# Editing a nanobody against the ThsB TIR-like protein

The target is the Thoeris protein ThsB, a TIR-like domain-containing protein from Actinomycetes.

Target sequence: MANKTVFIAFAKEDERTRDLFVGQRKLGNTPYDWTDMSVKNPYDTEWKERVRTRIRRSDGVIALISSSTPNAAGQLWEIKCAREEDKPLLGIWIEDGYRTKPVQMGTAPCKTWTWQNVGDFIDGL

Starting nanobody, numbered sequentially rather than by an antibody scheme: EVQLVESGGGLVQPGGSLTLSCAASGSTSNIVVTAWYRQAPGKKRELVAGITANGNTFYMDSVKGRFTISRDNAKNSVYLQMNSLRAEDTAVYYCAALAQDPDDPYILHLYWGQGTLVTVSS

A model of the two together, with the target as the first chain:
């Protein structure tokens, strides 16, 4: 049974919800390079190259979808990149009452936020 | 990197109990969810139970009330207490851990143990 790696695509406005999704690991002083990661700029070639490298090395991509997503150009570019790289892609609805699938998702499914849905996706990669 | 080692499987009669253990080593502080999966011969692997880093637990419906997941942070171990075992619980049980990458918080890694066999038979 092979280990798997997943990239998480989310809107900047959903950073706290992403932290809850991944189990609240972002508190304290063991920072990743937050400046580079928290600043999403789809007009910056260097940022895009770093994101594409991460997505290429990943087995799949999970996009956390909320009402912020339509205006989150960085997240939308991450989703577009996942499709360009032909990566398995799953959307997770993270906001109650919001179920609008971004056009960038194409045919990729969106499902409710459960550990079963996340686990089934990662297990199938 | 995280390594997982399961133990505690064996042969047990219906109605019996077993405790499975999953010992984690390596970069264990980055684990966000530890879960048990099981796979019976010819069947799809299914999530049984899990526990998040903040202590929330979840169970599949068929085991709720019979199985209990717990964690001992001092031993970096997760346990599955299985009570009132049934023939349908016969499977290889796998420990899985979802861990945040230590250098990239947007990357998650899923690690698997080797599995431990549980046989429920008269």

Every structure and binding outcome here is a computed prediction, and none has been measured.

## The CDR3 strand and a CDR2 contact

What happens with Y106→K + L108→F? In the binder's CDR3, Y106 lies against target F7, F10 and M37, and L108 against target I8 and V22. Their backbones hydrogen-bond to a target strand, at I8 and V6 respectively.

The mutant is a better predicted binder and becomes the parent, the design on which further edits are made. K106 keeps the backbone bond and both phenylalanine contacts, trades target M37 for W34, and forms a salt bridge with target E78. F108 has the same partners as the leucine. Lysine plausibly suits this site because its carbon chain can lie along aromatic rings while its tip reaches an acid, though the pair does not isolate either edit.

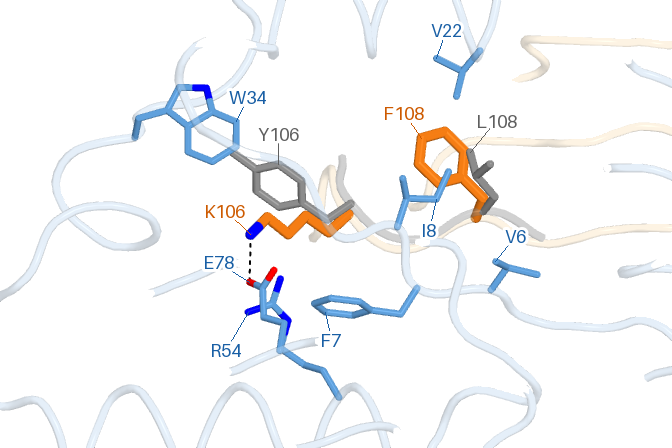
Y106→K + L108→F near target F7, I8, V22 and E78, with old side chains gray, new ones orange and target residues blue. The close-ups each come from a single predicted structure, whose polar contacts are dashed; some don't hold up in repeat predictions, and the text doesn't count them.

How does F58→I + Y111→S fare, when F58 in CDR2 rests on target W115 and Y111 in CDR3 on target N3?

The modelled interface deteriorates, so the parent stays. I58 still meets W115, while S111 only grazes N3. Two broad rings have given way to smaller side chains, and lost packing at either could be responsible.

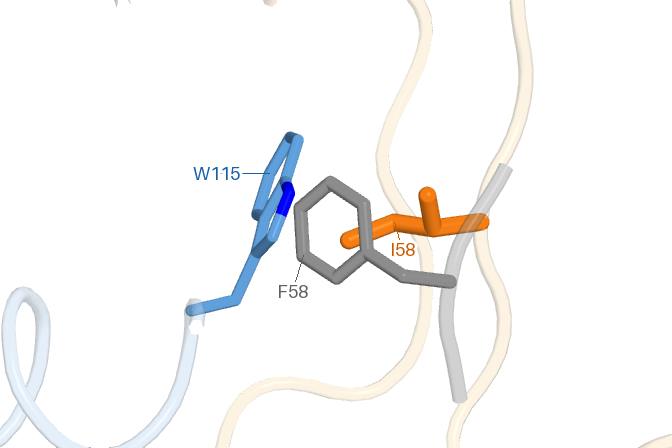
F58→I beside target W115.

And F108→L + Y111→G? The first edit restores leucine against target I8 and V22, and the second removes the side chain lying on target N3.

The prediction is about the same, and neither edit is kept. L108 makes the contacts that F108 made, and G111 hardly reaches N3. Unless the edits offset each other, both rings are dispensable. That points indirectly to K106 for the earlier gain and to F58→I for the earlier loss.

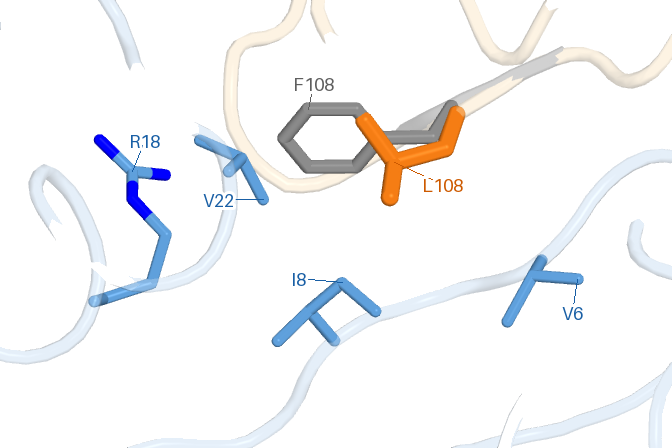
F108→L among target V6, I8, R18 and V22.

## CDR1 and the flanks of the CDR3 strand

What follows from N30→W + P105→Y? N30 in CDR1 has no lasting partner, while P105 in CDR3 touches target Y32 and hydrogen-bonds through its backbone to target R18.

The calculation favors this mutant, and it becomes the parent. Y105 keeps the R18 bond and leaves Y32 for target F10 and W34, while W30 just brushes target N29. Added aromatic packing is a reasonable explanation, but the credit cannot be divided between the edits.

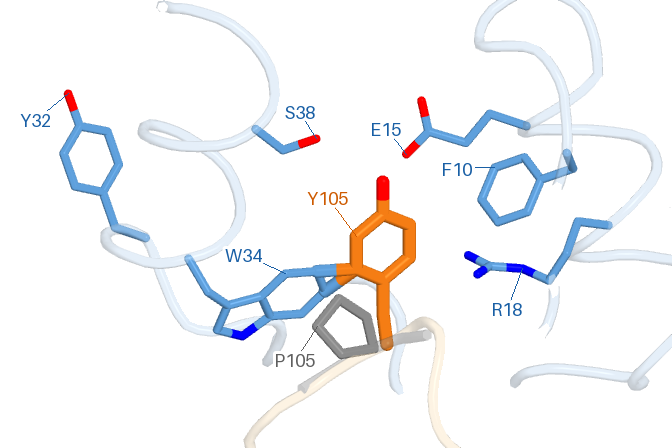
P105→Y near target F10, R18, Y32 and W34.

What does Y105→R + L110→F do? Binder Y105 sits against target F10 and W34, and L110 touches target I122 while pairing its backbone with target K4.

The modelled interface holds roughly level, and the parent is retained. R105 meets target Y32 and forms a salt bridge with target E15, but also approaches the like charge of target R18. F110 keeps the leucine's contacts and adds packing on K4. Attraction and repulsion may roughly cancel around the arginine.

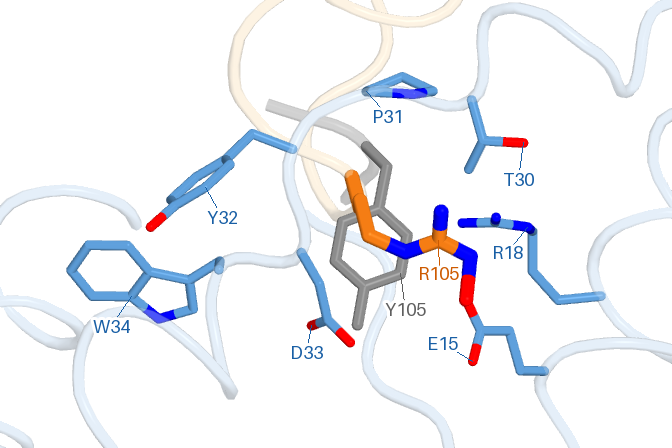
Y105→R near target E15, R18 and Y32.

Where does Y105→S + L110→Y lead, replacing the same ring on target F10 and W34 and the same leucine on target I122?

There is again little predicted change, so the parent stands. S105 touches target Y32 and W34 but lacks the backbone bond to R18, and Y110 behaves much as phenylalanine did. Either position 105 is tolerant, or a ring at 110 makes up for losing Y105 in both mutants.

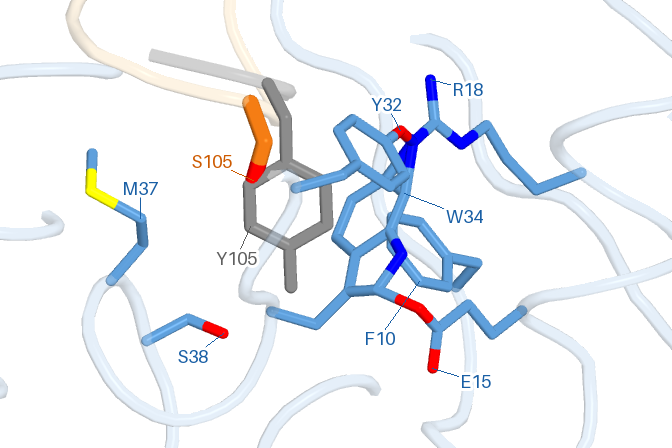
Y105→S near target F10, R18, Y32 and W34.

## Contacts across the three loops

What comes of N54→D in CDR2, where the binder's asparagine lightly touches target L20 and G23?

The calculation has no clear preference, and the asparagine stays. D54 settles against G23 and makes a backbone-to-backbone hydrogen bond with it. Such a bond needs no particular side chain, and the new charge finds no salt-bridge partner, which may be why so little changes.

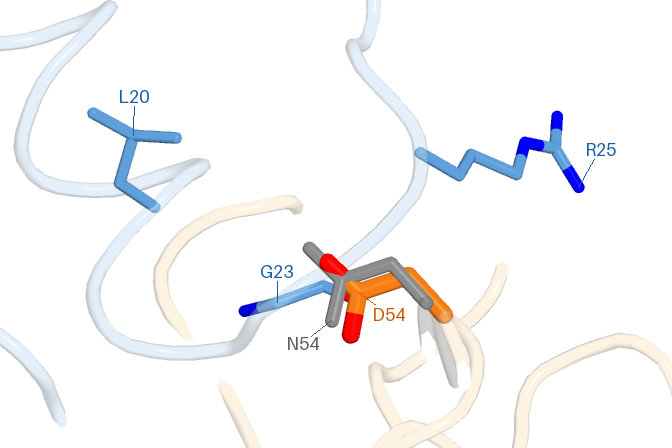
N54→D beside target L20, G23 and R25.

How about L98→V + D104→S in CDR3? L98 skims target W115 and I122, and D104 forms a salt bridge with target R54.

This mutant is a poorer predicted binder and is set aside. V98 makes no lasting contact, and S104 exchanges the salt bridge for a hydrogen bond to target D33. Losing the charge pair is a likely cost, although the shorter residue at 98 and several rearranged contacts elsewhere may contribute.

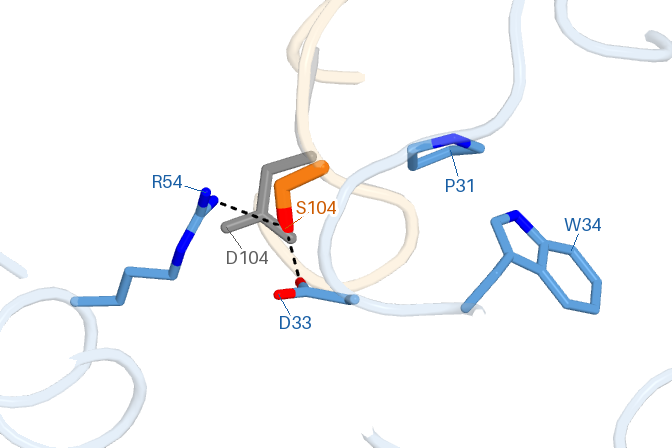
D104→S near target D33, W34 and R54.

What is the effect of V32→D, at a CDR1 valine that leans on target V22?

It is disfavored by the calculation, and the parent keeps its valine. D32 still touches V22, so the contacts alone do not explain the result. Probably the carboxylate gives up some of its surrounding water beside a nonpolar side chain that offers nothing in return.

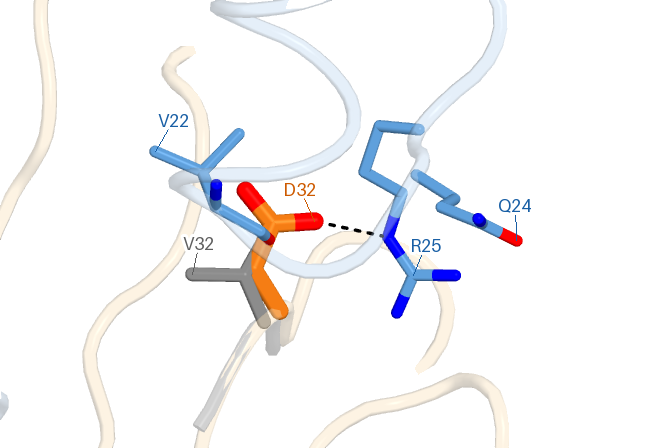
V32→D beside target V22, Q24 and R25.

## CDR3 between the target's strand and helices

What does L110→R bring, where the leucine lies on target I122 and its backbone pairs with target K4?

The modelled interface improves, and this mutant is the new parent. R110 retains both interactions, packs along K4 and forms a salt bridge with target D123, which loses its bridge to binder R45. Binder W112 also comes against D123, and binder Q100 gains a hydrogen bond to target R18. Here a single edit is responsible. Arginine seems to do the leucine's packing with its stem while adding a charge pair at its tip.

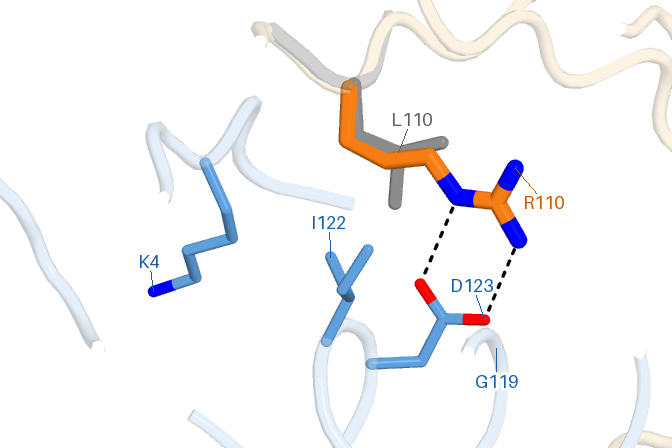
L110→R among target K4, I122 and D123.

What should we expect of I107→L + R110→Y, given that I107 rests on target F7 and R110 spans target K4, I122 and D123?

The result is a poorer predicted binder, and both edits are dropped. L107 still meets F7. Y110 keeps the backbone bond and the I122 contact but cannot form the salt bridge, and D123 returns to binder R45. The contacts suggest that the gain from arginine has been undone, though a cost at 107 is not excluded.

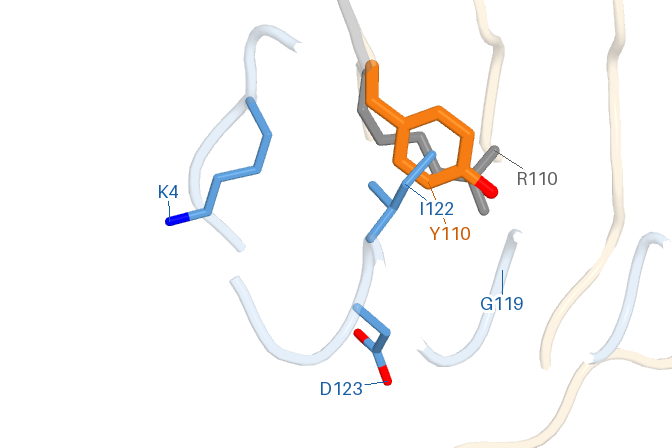
R110→Y near target K4, I122 and D123.

What about Y105→A + K106→T? In the parent, Y105 contacts target F10, R18 and W34, while K106 lies along target F7 and F10 and pairs with E78.

The modelled interface deteriorates sharply, so the parent remains. Both backbone hydrogen bonds survive, but of the side-chain contacts only that of T106 with F7 is left. Shortening the two neighbors together uncovers F10 and removes the salt bridge, which probably accounts for the size of the loss.

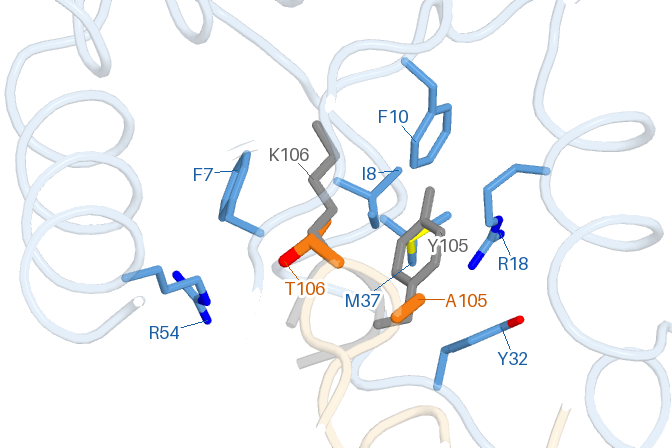
Y105→A + K106→T near target F7, I8, F10 and R18.

How does the interface respond to V32→I + R110→P? Binder V32 touches target V22, and R110 holds target K4 through its backbone and D123 through its charge.

The calculation strongly disfavors the pair, and it is discarded. I32 stays on V22. P110 still touches target K4 and I122, but the backbone bond and salt bridge are gone, as is the hydrogen bond from binder H109 to target T5. Proline has no amide hydrogen to donate and fits poorly in a paired strand, making it the likelier cause.

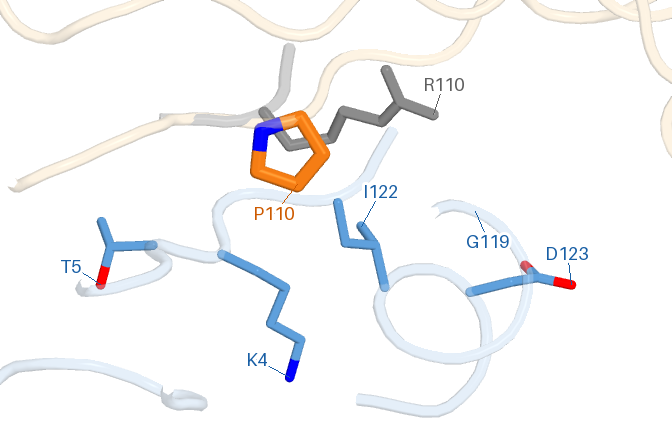
R110→P near target K4, T5, I122 and D123.

## The site around target F7 and I8

What does K106→A do by itself, replacing the side chain that runs past target F7 and F10 to E78?

The mutant is a poorer predicted binder, and lysine is kept. The nanobody shifts on the target, leaving A106 without a stable contact, and the backbone bonds from binder Y105 to target R18 and binder W112 to target N3 disappear. The side chain at 106 appears to help seat the whole loop.

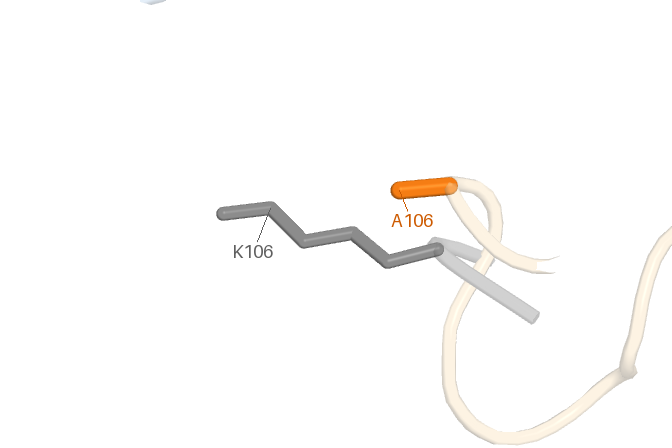
K106→A, with the parent laid onto the mutant's pose and no target residue near enough to draw.

What of L98→F + K106→R, where L98 is at the edge of target W115 and I122, and K106 reaches across target F7 and F10 to E78?

This pair is disfavored by the calculation and is not carried forward. Yet F98 now packs against W115 and I122, and R106 keeps the salt bridge while adding target W34. The arginine also comes close to the positive target R54, and binder N54, R110 and W112 each lose some packing. Repulsion at 106 or crowding at 98 could outweigh the added contacts.

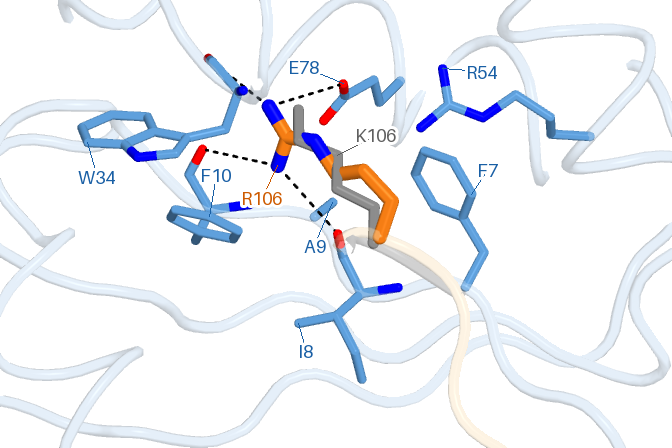
K106→R among target F7, F10, W34, R54 and E78.

How does N54→Q + K106→V compare with the parent? There, binder N54 now lies against target G23 with a backbone-to-backbone bond, and K106 engages target F7, F10 and E78.

The modelled interface deteriorates, and the parent is unchanged. Q54 hydrogen-bonds to the backbone of target G23 and Q24. V106 keeps its backbone bond to target I8 and touches F7 and Y32, but misses F10 and E78. Whatever glutamine adds seems insufficient to replace the lysine's reach and charge.

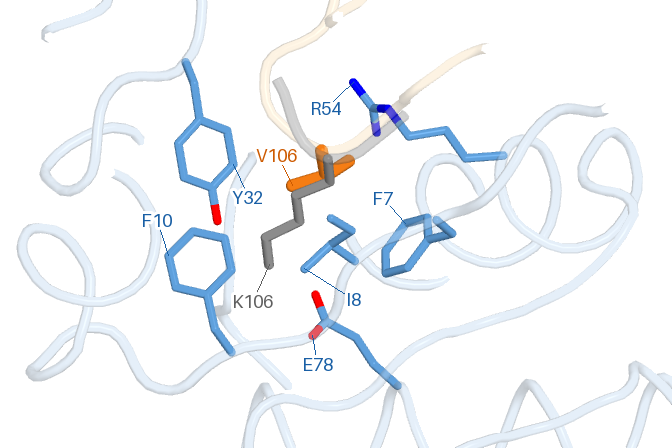
K106→V near target F7, F10, Y32 and E78.

What happens with F108→E, where the ring lies against target I8 and V22 and the backbone pairs with target V6?

This is a far poorer predicted binder, so phenylalanine stays. The nanobody takes a different pose, in which E108 has no consistent partner. Since leucine is tolerated here, the problem is probably the cost of burying a charge in a hydrophobic site more than the loss of a ring.

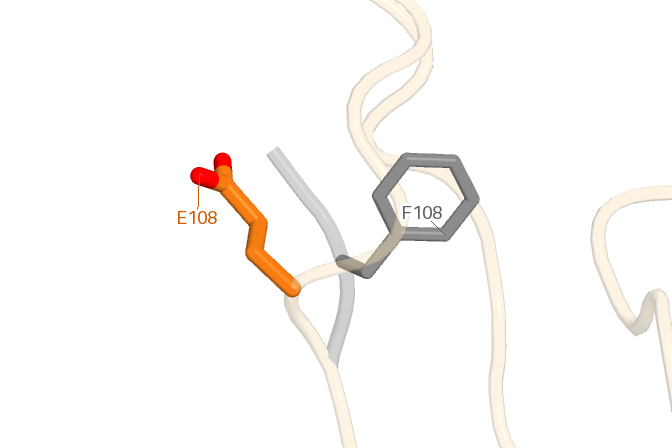
F108→E, with the parent superimposed on the mutant's pose and no target residue close enough to show.

How does K106→L + R110→Y fare, when the lysine pairs with target E78 beside F7 and F10, and the arginine with target D123 beside I122?

The calculation disfavors the mutant, and the parent stands. L106 packs against target F7, F10 and R54, Y110 against I122, and both backbone bonds persist. Neither residue can form a salt bridge, although binder R45 regains D123. Packing alone apparently does not replace packing combined with a matched charge.

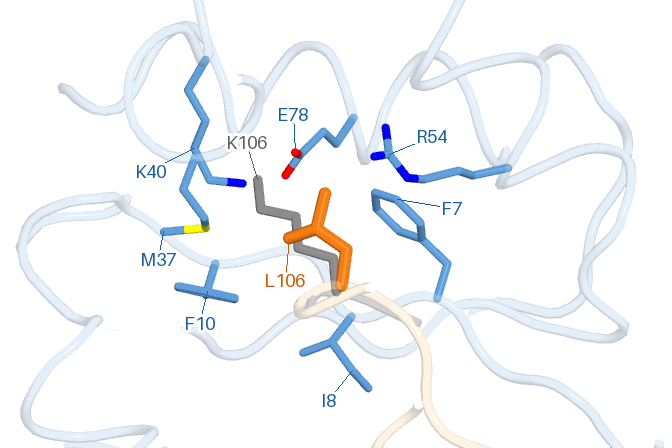
K106→L near target F7, F10, R54 and E78.

## The interface as a whole

The best design carries N30→W + P105→Y + Y106→K + L108→F + L110→R. It is a far better predicted binder than the starting nanobody, and its interface is modelled with confidence.

Final sequence: EVQLVESGGGLVQPGGSLTLSCAASGSTSWIVVTAWYRQAPGKKRELVAGITANGNTFYMDSVKGRFTISRDNAKNSVYLQMNSLRAEDTAVYYCAALAQDPDDYKIFHRYWGQGTLVTVSS

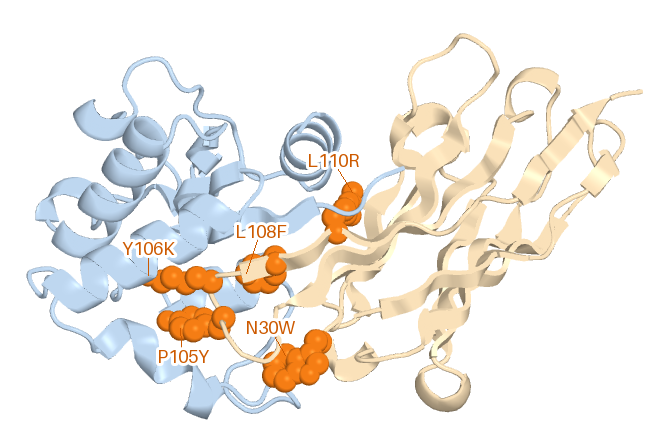
The final complex, with the target pale blue, the binder pale orange and side chains that differ from the start as orange spheres.

The predictions favor a CDR3 that pairs as a strand with the target, joining binder positions 106, 108 and 110 to the backbone of target I8, V6 and K4. The outer two do best with long, positive side chains that both pack and reach an acid: lysine at 106 for target E78, and arginine at 110 for target D123. Between them, position 108 suits a hydrophobic residue, phenylalanine or leucine, against target I8 and V22.

Around this core, the calculation prefers valine to aspartate at binder position 32. On the weaker evidence of paired edits, it also favors keeping F58 on target W115 and D104 opposite target R54, and having W30 and Y105 together. Binder positions 54, 105 and 111 appear to allow some variety.

The changes to avoid, by these predictions, are an acid at 32 or 108, proline within the paired strand, and a short or uncharged residue at 106, especially when 105 is trimmed as well.